Engineer: The target is a Complex 1 LYR protein domain-containing protein from Trypanosomatidae, possibly one domain of it: MPAASRTVQRAVGRLRGQMIRTAHGFRDYNFRQYFVQHVKDDFAAIEKLSEEEKKKFLATEGRDKLRQLQRMTVVNQMYAKRPVYLDATARKSHHKHSDSASKPME

The starting design is an 80-residue minibinder: SLREENSRLSDEDKERFVNMLEEMVKMGFDPEILGKAAAASLAKNPPSAYEVVKLLIERGSPKLKEIASYLYENVAKMQQ

Folding the sequences together gives this model.
Amino acid sequence: MPAASRTVQRAVGRLRGQMIRTAHGFRDYNFRQYFVQHVKDDFAAIEKLSEEEKKKFLATEGRDKLRQLQRMTVVNQMYAKRPVYLDATARKSHHKHSDSASKPME
Amino acid sequence: SLREENSRLSDEDKERFVNMLEEMVKMGFDPEILGKAAAASLAKNPPSAYEVVKLLIERGSPKLKEIASYLYENVAKMQQ
Repeated sequence: MPAASRTVQRAVGRLRGQMIRTAHGFRDYNFRQYFVQHVKDDFAAIEKLSEEEKKKFLATEGRDKLRQLQRMTVVNQMYAKRPVYLDATARKSHHKHSDSASKPME
Repeated sequence: SLREENSRLSDEDKERFVNMLEEMVKMGFDPEILGKAAAASLAKNPPSAYEVVKLLIERGSPKLKEIASYLYENVAKMQQ
């Protein structure tokens, strides 16, 4: 009995790790933060499920959720290849007065 | 200063953001998830968020209007 429960728990943990690593692939800082936290929250709820519910999640939803997240990161990477906020080195022109006199990177 | 706290995305940044959302929805991603993620991304910049809402509606696609609705609702909740 305990051995089967630990096997399911390890499988849930592996999927969580895969999804967290995938979410770190978002190039957009704000999307990355959102999805990393979203995965953590989802798995916090999953950890409260019974062993049978966890097995059902792993068998029916887990792979699809991982693949969806992987595909979403690919699209995000395509559109984030020219990050406009990094071009704010030119920002140093309008940030240099009020916000460069105070230590913000503008 | 108050202007610094209310910095807005450039028109190019807003257009690029809308283009990304449109590509994601064309690939079949859930408009609710996209709207909530966009809201999280823009929550500290409500004027830009509402301009993005307007741009999504102007595109005219039913799925983009769904994203706009979720984006608006979630940004509005975050202001309370």

What does the site look like?

Analyst: It is mostly helical. Target F31, Y34 and F35 form an aromatic patch against the binder's second helix. The binder's first helix also reaches F31 and runs along target R71, M72, V75, N76 and Y79, while the loop between the two helices meets target Q68 and M72. All structures and binding changes here are computational predictions, not experimental observations.

Engineer: Each variant is compared with the baseline, the best design so far. What does E4L+L21M+K36Y do to the starting binder?

Analyst: The modelled interaction gets weaker. Originally, binder K36 rests against target Y34, binder L21 grazes target F31, and binder E4 has no lasting contact. The variant cannot be placed reliably, so its contacts are unknown and no single substitution takes the blame.

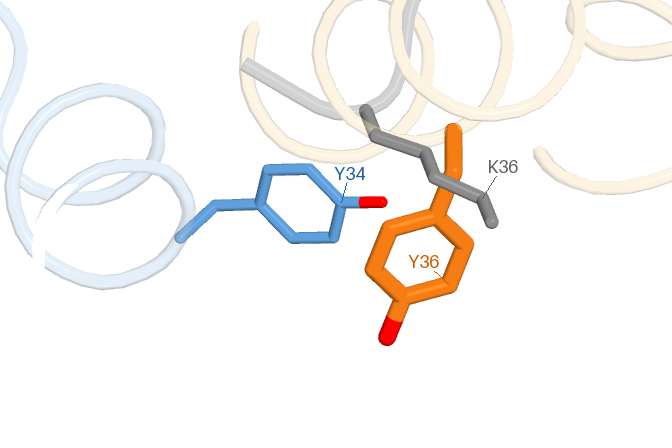
K36Y beside target Y34, with the old side chain in gray, the new one in orange and the target residue in blue. Here and below, any dashes link polar atoms that lie close in one sampled model; the text counts only contacts that most of the models share.

Engineer: And E4K+F17Y+M24Q?

Analyst: Again the modelled interaction weakens, and no dependable binding arrangement emerges. In the first helix, binder F17 touches target F31, and binder M24 sits among target F31, M72, V75 and N76. Adding polar groups to this largely greasy area may be costly, though the substitutions are not separated.

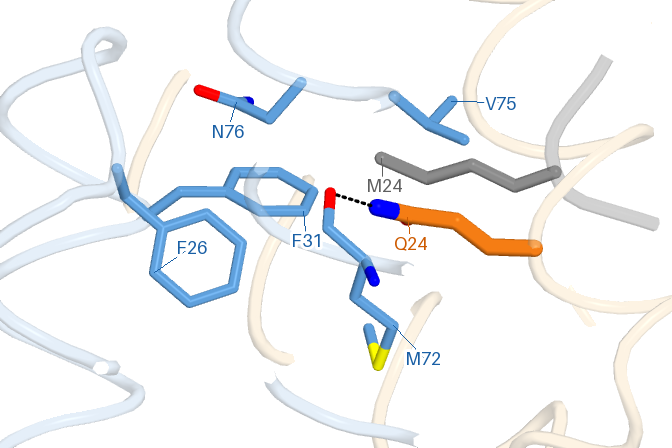
M24Q with target F26, F31, M72, V75 and N76.

Engineer: What about K36F alone?

Analyst: It gives a weaker modelled interaction, with the binder's placement uncertain. Lysine can lay its flexible carbon chain on target Y34 while keeping its charge in water. Both variants with a ring at binder position 36 lose ground, suggesting that a rigid aromatic suits it less well.

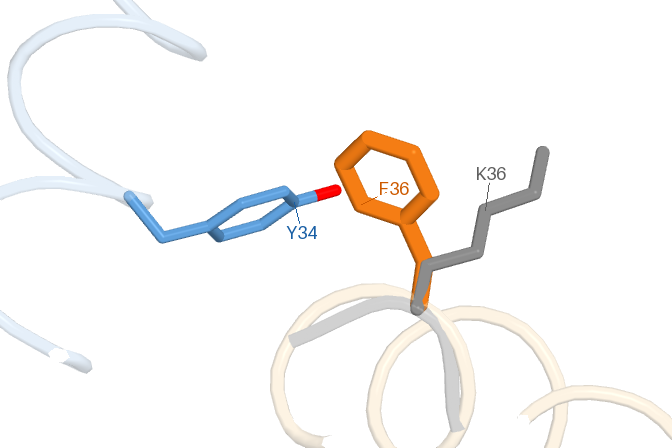
K36F near target Y34, with the variant superimposed on the earlier design's pose.

Engineer: How does N19F+M20A+M27N fare?

Analyst: The modelled interaction is weaker, and the new contacts cannot be assigned. In the baseline, binder N19 and M20 share target Y79, with M20 also reaching target F31 and N76. Binder M27 touches target V75 and makes a backbone hydrogen bond to target R71. Replacing both methionines with shorter side chains plausibly strips packing from the first helix.

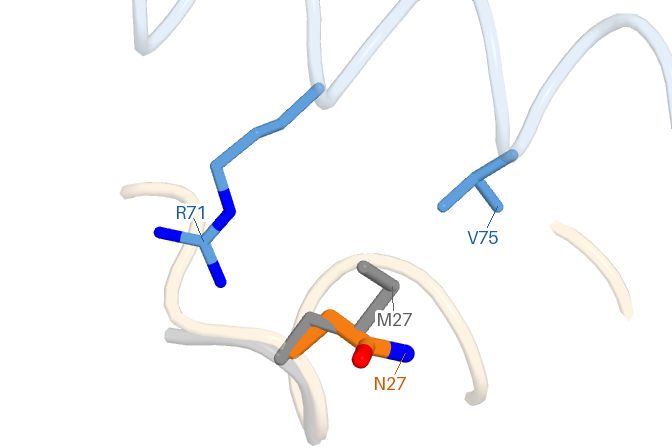
M27N with target R71 and V75, the variant overlaid on the earlier design's pose.

Engineer: What happens with E4S+M24F+F29Y?

Analyst: The modelled interaction is about unchanged, so the starting design remains the baseline. Binder F24 keeps target M72 and V75 but loses the methionine's contacts with target F31 and N76. In the loop, binder Y29 still lies against target Q68 and M72 and adds a hydrogen bond to the Q68 backbone. Gain and loss may cancel, while binder S4 stays out of steady contact.

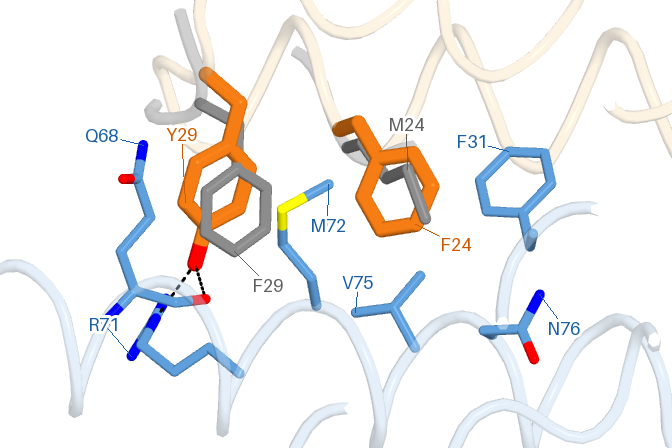
M24F and F29Y with target F31, Q68, R71, M72, V75 and N76.

Engineer: And D13M, in the first helix?

Analyst: It leaves the modelled interaction much as it was and is not kept. Neither side chain touches the target consistently, so the added hydrophobic surface probably has nothing to cover.

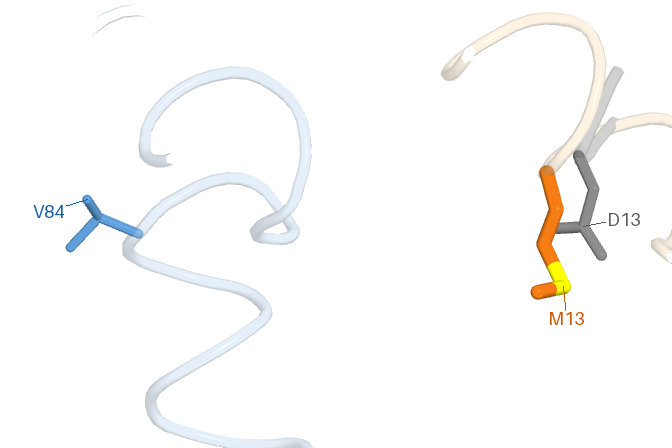
D13M with target V84.

Engineer: What does M27I do?

Analyst: The modelled interaction gets stronger, and this becomes the baseline. Binder position 27 trades its contact with target V75 and its backbone hydrogen bond to target R71 for packing against target R71 and M72. Compact, branched isoleucine may fit the arginine's carbon stem and the neighboring methionine with less flexibility to give up.

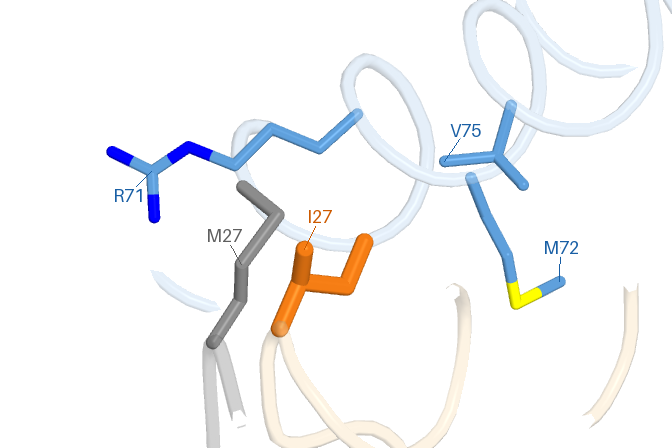
M27I with target R71, M72 and V75.

Engineer: From there, what about M20Y+I27F+S41K?

Analyst: The modelled interaction becomes far weaker, with no trustworthy placement. All three substitutions enlarge binder residues already in contact: M20 with target F31, N76 and Y79, I27 with target R71 and M72, and S41 with target F31. Crowding is a reasonable guess, but this variant cannot locate it.

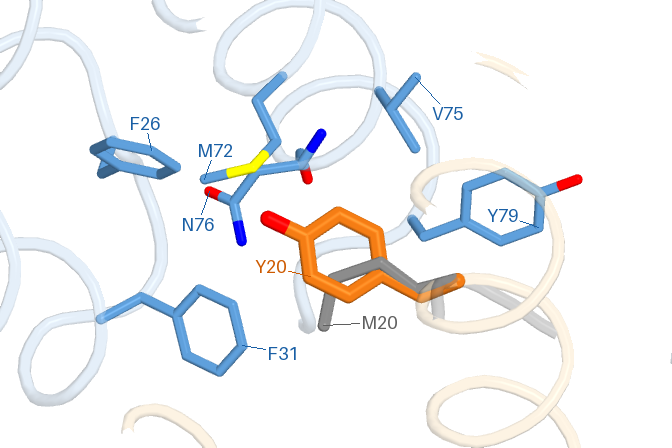
M20Y with target F26, F31, M72, V75, N76 and Y79, the variant overlaid on the earlier design's pose.

Engineer: And S1N+M24F+F29Y?

Analyst: This strengthens the modelled interaction, and all three substitutions carry forward. Binder F24 now retains the methionine's partners, target F31, M72, V75 and N76. Binder Y29 keeps target F35, Q68 and M72, and binder I27 gains target Q68. Binder position 1 has no stable contact either way. The same pair at 24 and 29 was neutral alongside M27, so I27 may help the rings settle, although the substitutions near the N-terminus also differ.

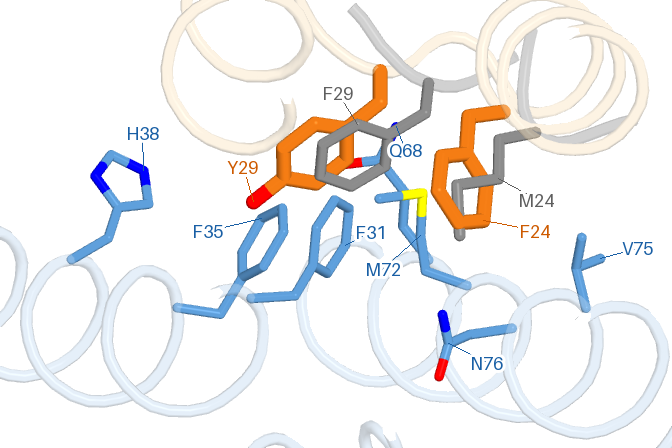
M24F and F29Y with target F31, F35, H38, Q68, M72, V75 and N76.

Engineer: How about A40L, in the second helix?

Analyst: A weaker modelled interaction results, so alanine stays. Binder L40 touches target Y34 just as A40 does. The extra bulk finds no new partner, but the contacts do not explain the loss.

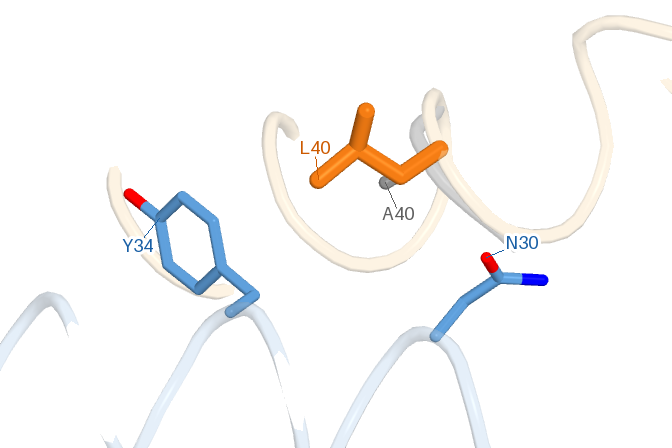
A40L with target N30 and Y34, the old binder overlaid on the new pose.

Engineer: What does M20Y do by itself?

Analyst: It makes the modelled interaction far weaker. Binder M20 lies against target N76 and Y79 in this baseline, and with tyrosine there is no convincing docked arrangement. The space probably accommodates a flexible chain better than a broad ring with a hydroxyl.

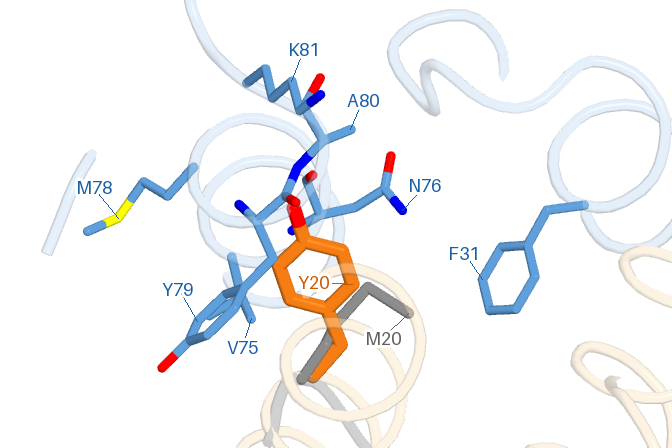
M20Y with target F31, V75, N76, M78, Y79, A80 and K81, the variant overlaid on the earlier design's pose.

Engineer: And I27H?

Analyst: The modelled interaction weakens sharply, and the binder's position becomes uncertain. Binder I27 nestles against target Q68, R71 and M72. Histidine is flat and more polar, and likely replaces that aliphatic packing poorly.

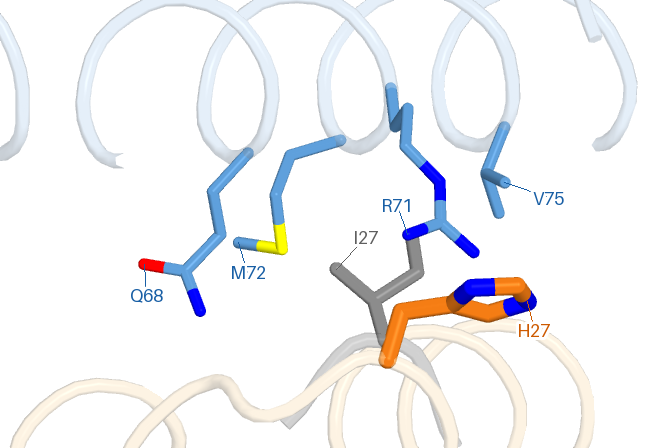
I27H with target Q68, R71, M72 and V75, the variant overlaid on the earlier design's pose.

Engineer: What about Y50E, in the third helix?

Analyst: The modelled interaction gets weaker. Neither residue makes a persistent target contact, so the interface offers no explanation. The tyrosine might support the binder's own fold, or the added charge might matter.

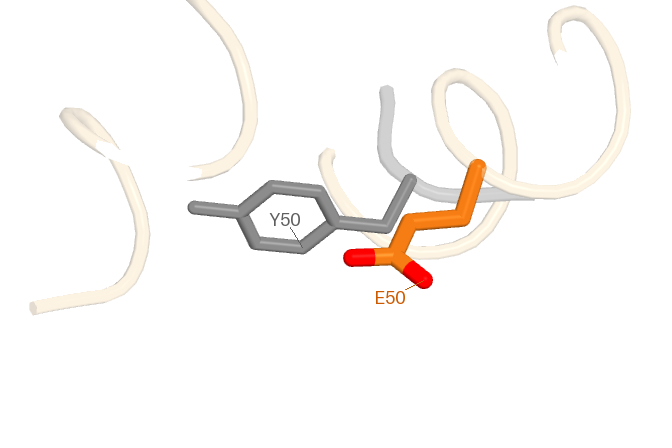
Y50E, with no target residue near enough to be drawn.

Engineer: How does E4S+L34Y+A40L fare?

Analyst: The modelled interaction grows stronger, making this the baseline. Binder L34 only brushes target M72, whereas binder Y34 sits against both M72 and target F35. Binder L40 keeps target Y34 and adds target N30, and binder S4 remains without steady contact. Elsewhere, binder M20 gains target V75 and binder Y29 gains target H38, while binder E23 loses target Y79 and binder F24 loses target N76. Since A40L alone was unfavorable, L34Y is a plausible contributor, but no variant isolates it.

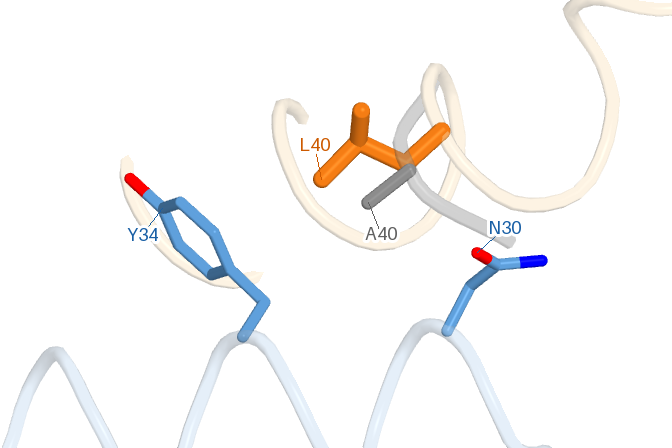
A40L with target N30 and Y34.

Engineer: What happens with E23D?

Analyst: The modelled interaction is far weaker. Binder E23 rests on target V75. The shorter D23 keeps that contact and also touches and hydrogen-bonds to target Y79, but the binder shifts. Although binder I27 gains target V75, binder M20 loses it, and binder Y29 loses its packing with target F35 and its hydrogen bond to target H38. The new bond seems to come at the expense of the wider fit.

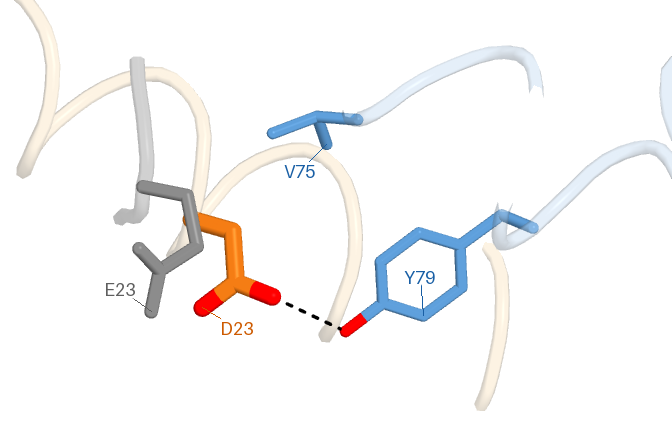
E23D with target V75 and Y79.

Engineer: And S7G+N19D+Y50K?

Analyst: These weaken the modelled interaction, so the baseline stands. Binder N19 has no regular contact here, while D19 touches target Y79, and binder R16 gains a hydrogen bond to that tyrosine's backbone. Binder positions 7 and 50 stay out of steady contact. The gains do not account for the result, though losing Y50 is shared with the unfavorable Y50E.

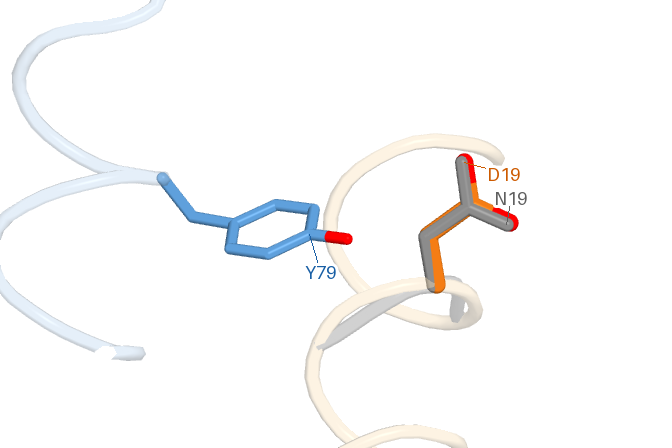
N19D with target Y79, the old binder overlaid on the new pose.

Engineer: Which design is best overall?

Analyst: The one carrying S1N+E4S+M24F+M27I+F29Y+L34Y+A40L. Its modelled interaction is far stronger than the starting design's, and its interface is predicted with confidence. Its sequence is: NLRSENSRLSDEDKERFVNMLEEFVKIGYDPEIYGKAAALSLAKNPPSAYEVVKLLIERGSPKLKEIASYLYENVAKMQQ

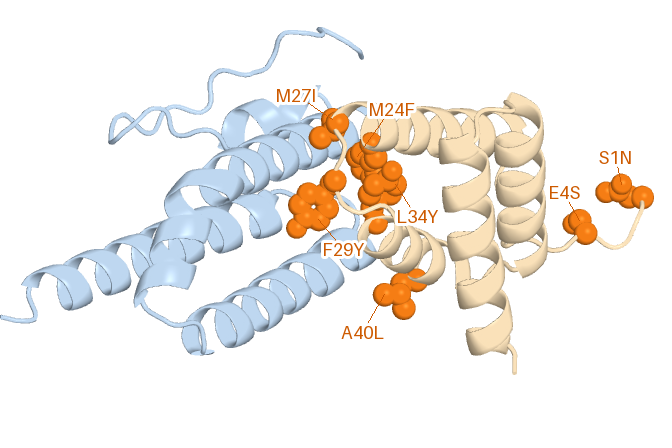
The whole final complex, with the target in pale blue, the binder in pale orange and side chains that differ from the start as orange spheres.

Engineer: What does this target want from a binder?

Analyst: The predictions favor closely fitted, mostly hydrophobic packing across target F31, Y34, F35, M72, V75 and Y79. On the binder's first helix, that means F17 and F24 against target F31, a flexible methionine at 20, glutamate rather than aspartate at 23, and a compact isoleucine at 27 against target Q68, R71 and M72.

In the binder's loop and second helix, they favor tyrosines at 29 and 34 bridging target F35 and M72, with Y29 hydrogen-bonding to target H38. Binder I33, K36, A37 and L40 cover target Y34, and binder S41 touches target F31 and hydrogen-bonds to target D28. Binder F24, Y29, Y34 and L40 are supported only in combinations.

The predictions argue against tyrosine at binder position 20, histidine at 27, an aromatic at 36 and a charged replacement for Y50, and less directly against polar substitutions at 17 and 24. They favor preserving the overall packing over adding a hydrogen bond that comes with a shifted binder.